# Nanobody design against a Lactobacillales response regulator

The target was a response regulator transcription factor from Lactobacillales.

Target sequence: MKITINIDKNAEETGDFTLHELTDDLQKIISQLQNQNFKLIASKNEQKYQLDFDKITSIYAQNKKVYLHMDDQQEFTVAYSLSALTEKLPPHFLRISASEIVNANKISHFEFTFGGKIKIFFTTTGYTYSSRSYLKNIKEYFGL

Starting nanobody, numbered sequentially along the chain: EVQLVESGGGLVQAGGSLRLSCVASGITIGGGFMAWYRQPPGNERDWVATIDNTNIHYADSVKGRFTVSRDNAKNTLYLQMNSLEPEDTATYYCWDFNEEIWGQGTLVTVSS

Predicted starting complex, target first:
Amino acid sequence: MKITINIDKNAEETGDFTLHELTDDLQKIISQLQNQNFKLIASKNEQKYQLDFDKITSIYAQNKKVYLHMDDQQEFTVAYSLSALTEKLPPHFLRISASEIVNANKISHFEFTFGGKIKIFFTTTGYTYSSRSYLKNIKEYFGL
Amino acid sequence: EVQLVESGGGLVQAGGSLRLSCVASGITIGGGFMAWYRQPPGNERDWVATIDNTNIHYADSVKGRFTVSRDNAKNTLYLQMNSLEPEDTATYYCWDFNEEIWGQGTLVTVSS
């Protein structure tokens, strides 16, 4: 694909693609372009914060709320579903189960268990489990 | 058949250095997620180091002494081990995430 970039402060920002087909991989790239300026606002103690993506370890849904864990052990809540976050976050945020997203840059290693679950260890502390149905998604990310 | 074969183990004195190799066959390792583990005598297998397309991570016990790298032209993963200690004595295993396979292991013995 040939890409040309033009800088014009007076023009609307646009992108046009001519494709033979729209593959799943291209659709993900286009979604990243559309969400490049996405800022994640989270809540803690009734105050609002804009979070640094590089410091997020995991995001999980529990009791109809979505929680977010940072590298420094802080926990926040966010007003997005996991499905919405999957579309808006950078591609290194991996959906690993129906209830959890992890930052792939924070994974130190894996353990495969009997029964097909994957134990995922973080560089900071702790671990979580990926469900069997999400293993293909994780492998596709790391099979680059 | 997909295989990982480790080599370069042996006997080394404390303070010494050793370079382990893990040669892959039947796959191209590329930028895939691979790791080194070790199993000390009589103990469980411990994680040592991880490399993927974006990141390199080390266990705290080896940071600053061990370096993981890979040479895609040779389809080989390396572990450079410096400032070796007797506690580093173990069988070292290479592991590939996508194929879910282990190598056969290479023994490293560090004498005091």
């Amino acid at each position: 694909m040939k890409i040309t970039i033009n800088i014009d402060k007076n023009a609307e920002e646009t992108g046009d693609f001519t494709l033979h087909e729209l593959t799943d991989d291209l659709q993900k790239i286009i979604s990243q372009l559309q969400n490049q300026n996405f800022k994640l606002i989270a809540s803690k103690n009734e105050q609002k914060y804009q979070l640094d993506f590089d410091k997020i370890t995991s995001i999980y849904a529990q009791n109809k709320k979505v929680y977010l864990h940072m590298d420094d052990q802080q926990e926040f809540t966010v007003a997005y579903s996991l499905s919405a976050l999957t579309e808006k976050l950078p591609p290194h945020f991996l959906r690993i189960s129906a209830s959890e997203i992890v930052n792939a840059n924070k994974i130190s290693h894996f353990e495969f268990t009997f029964g097909g679950k994957i134990k995922i260890f973080f560089t900071t502390t702790g671990y979580t489990y990926s469900s069997r149905s999400y293993l293909k998604n994780i492998k596709e990310y790391f099979g680059l | 058949e997909v295989q990982l074969v480790e080599s370069g183990g042996g006997l080394v004195q404390a303070g010494g250095s050793l370079r382990l190799s893990c040669v892959a066959s039947g796959i191209t390792i590329g930028g895939g997620f691979m790791a080194w583990y070790r199993q000390p005598p009589g103990n469980e297998r411990d994680w040592v180091a991880t490399i993927d397309n974006t990141n390199i991570h080390y266990a705290d016990s080896v940071k600053g002494r061990f370096t993981v790298s890979r040479d895609n032209a040779k389809n080989t993963l390396y572990l450079q081990m410096n400032s070796l200690e007797p506690e580093d004595t173990a069988t070292y295993y290479c592991w590939d995430f996508n194929e879910e396979i282990w190598g056969q292991g290479t023994l490293v013995t560090v004498s005091s």

All structures and binding changes described here were predicted by computation, and none was measured at the bench.

## CDR1 and CDR2 beside the helix and strand

The first variant, G32→E, altered a CDR1 glycine that only grazed the target's F142. Its predicted interaction was far weaker than that of the starting design, which remained the template. No reliable pose emerged. The site may lack room for a side chain, or the loop may need glycine's backbone freedom.

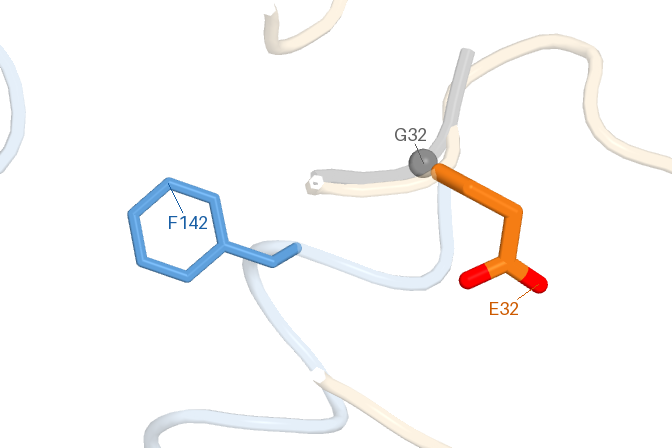
G32→E overlaid on the template's pose near target F142, with the old residue gray, the new one orange and target residues blue. Throughout, dashed lines are the polar contacts of just the one model drawn; the discussion ignores those that don't recur across predictions.

In CDR2, T50 hydrogen-bonded to the backbone of the target's strand residue S108. T50→L yielded a much looser predicted binder, with no dependable placement. Leucine is bulkier and lacks a hydroxyl, so it probably crowded the strand while forfeiting the bond.

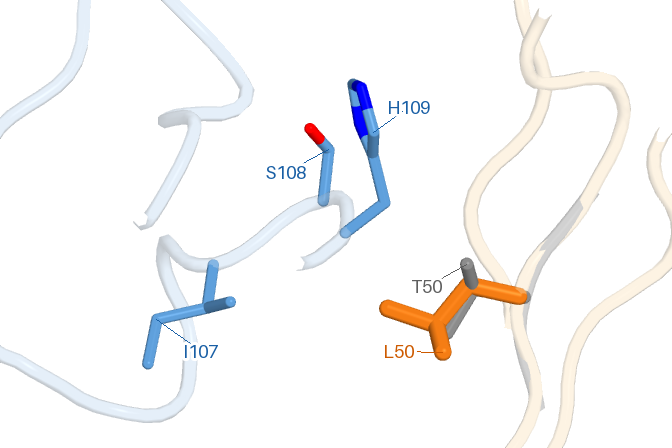
T50→L overlaid on the template's pose, with target I107, S108 and H109.

## The aromatic contacts

F97→S changed a CDR3 residue that lay against the target's F110 and F112 on the strand and L135, I138, K139 and F142 on the helix. The variant greatly underperformed the template in the predictions, and its pose was uncertain. A small, polar serine presumably left this largely hydrophobic pocket unfilled.

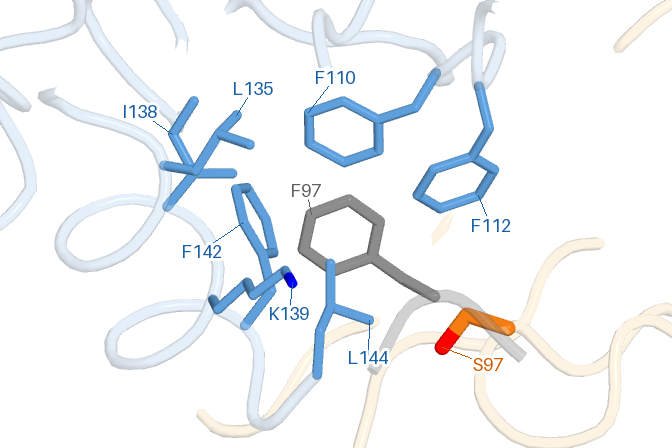
F97→S among target F110, F112, L135, I138, K139, F142 and L144.

Nearby in CDR3, W95 rested on the target's F110 and F112. The predicted affinity conferred by W95→Y trailed the template's by a wide margin, and no convincing complex formed. Although aromatic, tyrosine may be too small to cover the surface spanned by the indole.

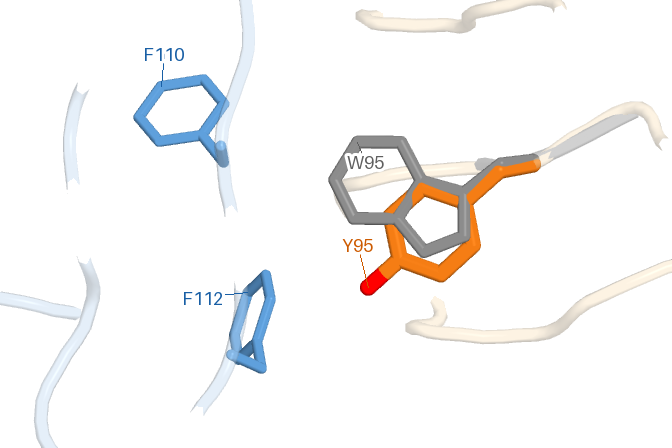
W95→Y overlaid on the template's pose, with target F110 and F112.

F33→Y added a hydroxyl to the CDR1 ring that contacted the target's I107, F110 and F142. Predicted affinity worsened sharply, leaving no trustworthy pose. The site appeared to be closely fitted to phenylalanine, with little space or no partner for a polar tip.

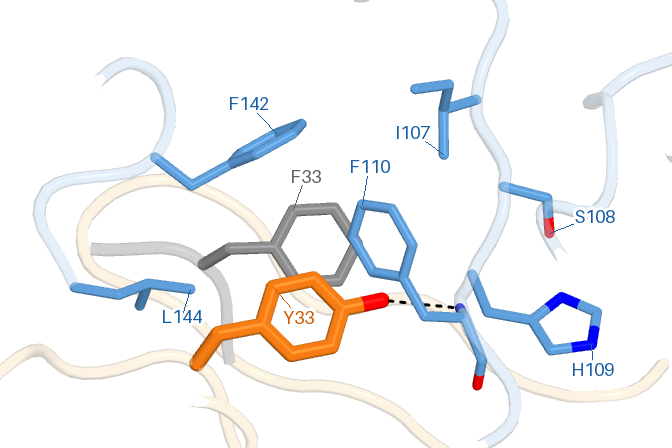
F33→Y beside target I107, S108, H109, F110, F142 and L144.

## The rim and the backbone hydrogen bonds

D52 of CDR2 leaned against the target's F142. With D52→W, modelled binding deteriorated relative to the template. The tryptophan reached both Y141 and F142, and the binder's F33 gained a backbone-to-backbone hydrogen bond with F142. These added contacts did not explain the decline.

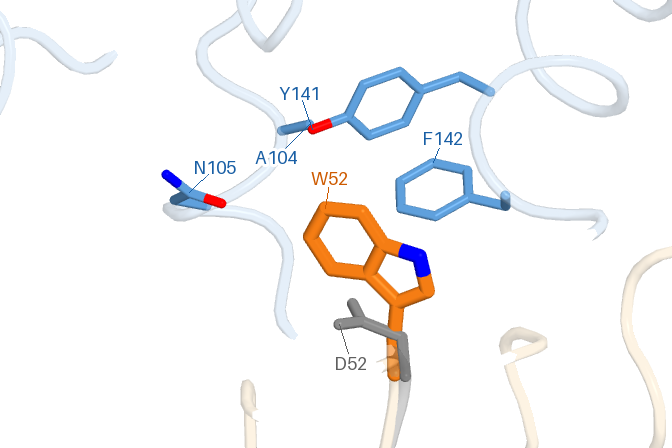
D52→W near target A104, N105, Y141 and F142.

G32→L placed a hydrophobic side chain where glycine had skimmed the target's F142. This binder formed a weaker predicted interaction than the template. Leucine contacted the target's G143, while the binder's N98 lost its hydrogen bond to the backbone of target K139. Together with the glutamate result, this suggested that bulk here disturbs the fit along the helix.

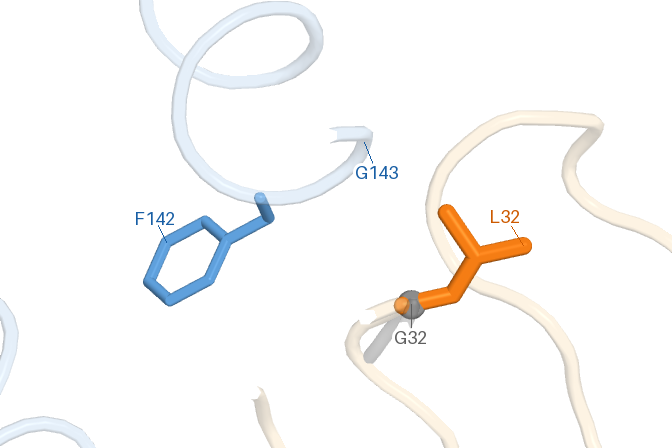
G32→L beside target F142 and G143.

T50→S removed a methyl group from the residue bonded to the target's S108 backbone. It yielded a tighter predicted binder and became the template. Serine kept the same hydrogen bond. Given the earlier leucine result, a smaller side chain that retains the hydroxyl probably sits more comfortably against the strand.

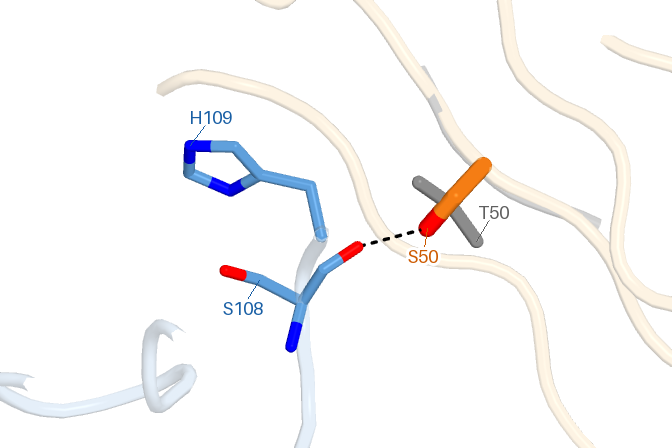
T50→S beside target S108 and H109.

On this S50 template, N98→D changed a CDR3 residue that lay against the target's K139 and hydrogen-bonded to it through both main chain and side chain. The variant fell far below the template in predicted binding and had no secure pose. A charge pair with lysine might have seemed attractive, but the asparagine side chain bonded to the lysine's backbone. It probably donated to the carbonyl, which a charged aspartate cannot do.

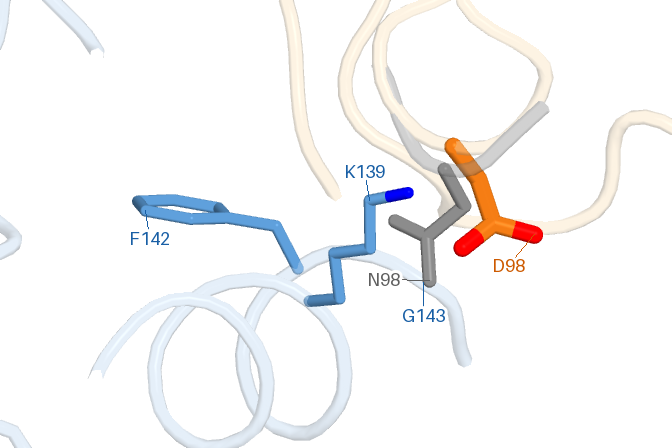
N98→D near target K139, F142 and G143.

S50→P replaced the serine that bonded to the target's S108 backbone. The expected affinity lagged far behind the template's, and the binder could not be placed reliably. Proline, like leucine, offers no hydroxyl, and it may also have distorted the binder's own strand.

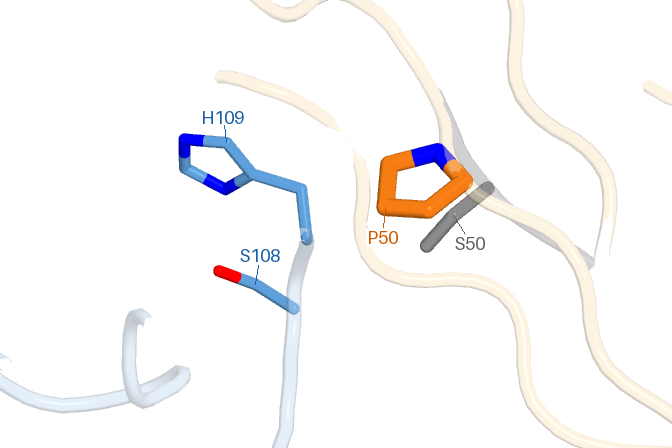
S50→P overlaid on the template's pose, with target S108 and H109.

## Ring side chains across the CDRs

F97→E introduced an acid where phenylalanine had lain between the target's F110 and F112 and the helix from L135 to F142. Predicted affinity dropped steeply, with no credible pose. Burying a carboxylate among nonpolar groups is costly, and the target's nearby K139 apparently could not compensate.

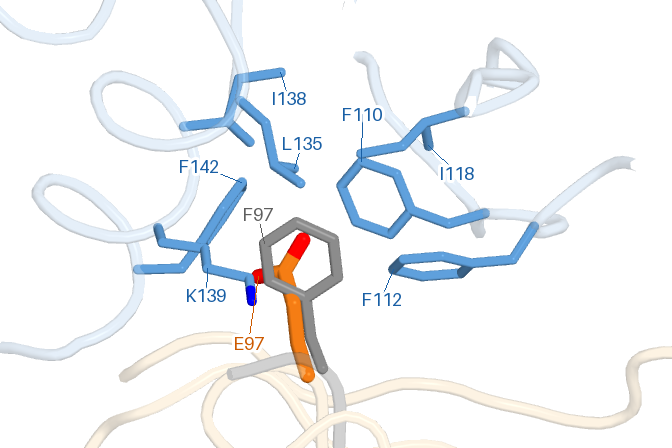
F97→E overlaid on the template's pose, with target F110, F112, I118, L135, I138, K139 and F142.

In this template, the binder's F33 contacted the target's F110 and F142. With F33→D, computed binding deteriorated greatly and the pose became uncertain. A short, charged side chain was probably a poor partner for these aromatic rings.

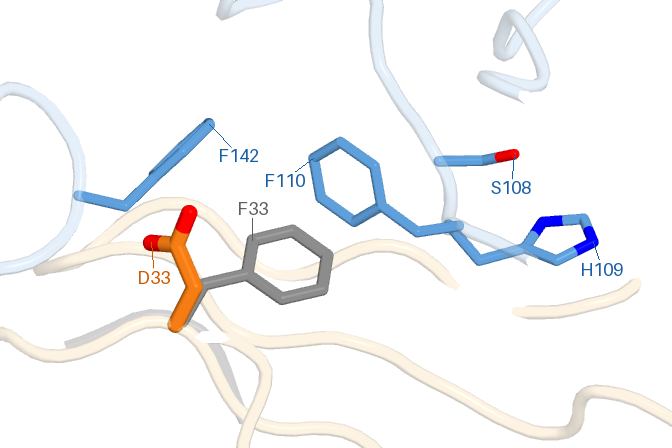
F33→D overlaid on the template's pose, with target S108, H109, F110 and F142.

H57 in CDR2 hydrogen-bonded to the backbone of the target's N105 and touched S108 and T123. Carrying H57→Y, the binder made a far weaker predicted interaction, without a well-defined complex. The longer tyrosine likely could not put a donor where the imidazole had held one.

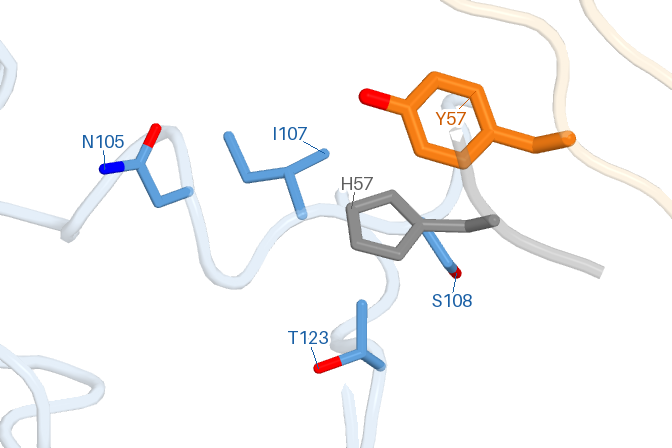
H57→Y among target N105, I107, S108 and T123.

F33→L exchanged the ring lying against the target's F110 and F142 for an aliphatic group. The result was a much looser predicted binder, again without a reliable pose. Hydrophobicity alone seemed insufficient: taken with tyrosine and aspartate, leucine pointed to a need for a flat, nonpolar ring.

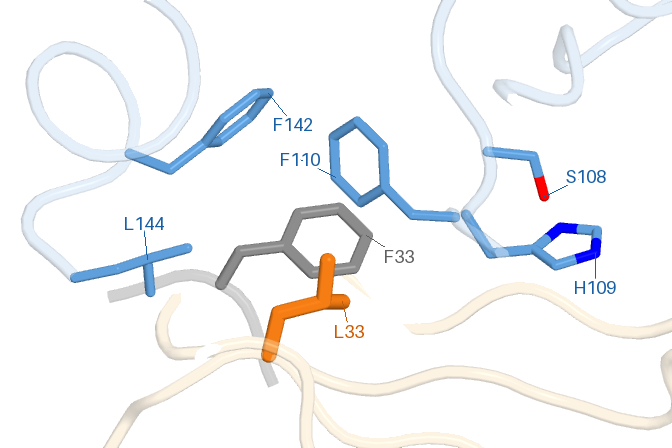
F33→L beside target S108, H109, F110, F142 and L144.

## The target's C-terminus and hydrophobic face

N53→R lengthened a CDR2 residue that only brushed the target's terminal L144. The variant outperformed the template in predicted binding and replaced it. Arginine likewise made only glancing contact with L144, so the contacts did not account for the gain. Attraction to the terminal carboxylate was conceivable, although no salt bridge to it appeared.

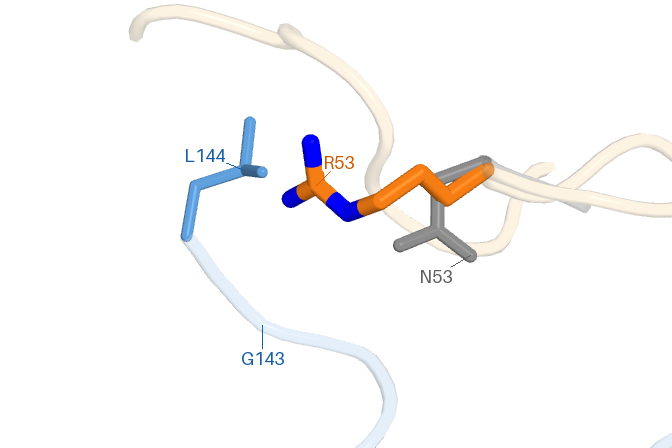
N53→R near target G143 and L144.

With S50 and R53 in place, F97→P removed the ring from the pocket lined by the target's F110, F112, L135, I138, K139 and F142. The predicted affinity fell far short of the template's, and no dependable pose was found. Like serine and glutamate, proline presumably could not fill the pocket, and it may also have bent CDR3.

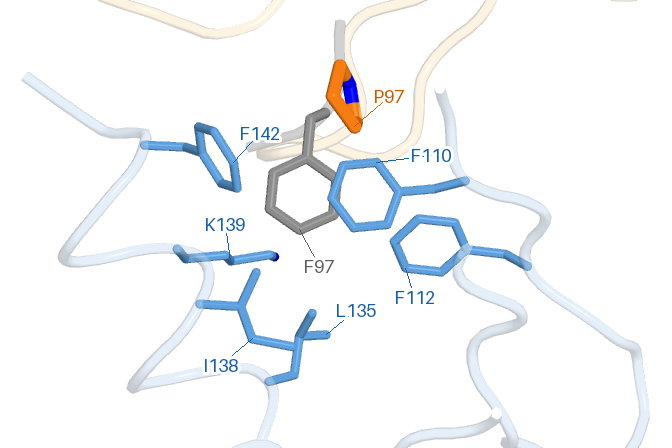
F97→P overlaid on the template's pose, with target F110, F112, L135, I138, K139 and F142.

W95→V put a small, branched side chain in place of the indole that covered the target's F110 and F112. Modelled affinity worsened severely, with no convincing placement. As with tyrosine, the likely cause was the loss of a broad surface against the phenylalanines.

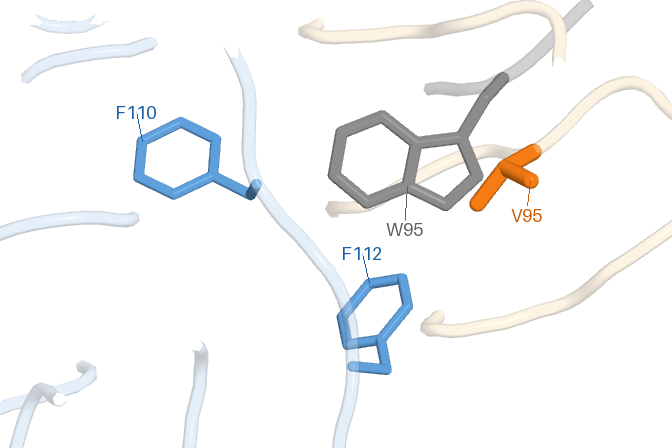
W95→V beside target F110 and F112.

## The assembled interface

The best design carried T50→S and N53→R. It was predicted to bind better than the starting nanobody, and its interface was modelled with confidence.

Final sequence: EVQLVESGGGLVQAGGSLRLSCVASGITIGGGFMAWYRQPPGNERDWVASIDRTNIHYADSVKGRFTVSRDNAKNTLYLQMNSLEPEDTATYYCWDFNEEIWGQGTLVTVSS

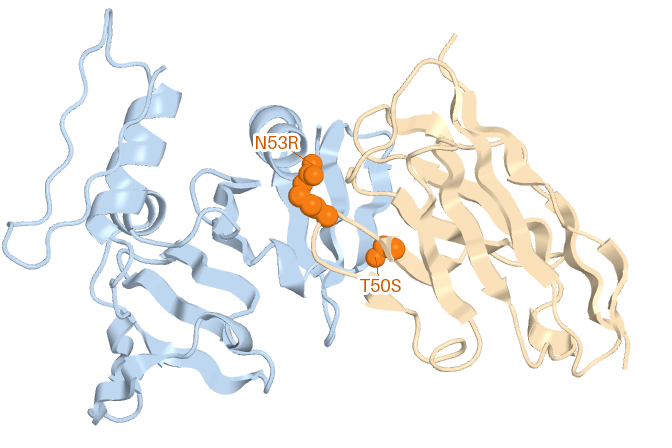
The whole final complex, with the target pale blue, the binder pale orange and the side chains that differ from the start as orange spheres.

The predictions favored an aromatic core against the target's F110, F112 and the helix bearing F142. On the binder, this meant phenylalanine at 97 to fill the pocket, tryptophan at 95 to cover the strand, and phenylalanine at 33 against F110 and F142. Every replacement tried at these positions was strongly disfavored, even the conservative ones.

Around that core, the predictions favored side chains that hydrogen-bond to the target's backbone: a small hydroxyl at binder position 50 for S108, preferably serine, histidine at 57 for N105, and asparagine at 98 for K139. Other binder residues contributed in the model but were never varied. Framework Y37 and W47 met the strand around H109, N55 bonded to N105, and E100 formed salt bridges with R132 and K139.

At the rim, the predictions favored glycine at binder position 32, aspartate over tryptophan at 52, and arginine over asparagine at 53. They argued against adding bulk at 32, 50 or 52, placing charge in the hydrophobic core, and giving up a hydrogen bond to the target's backbone.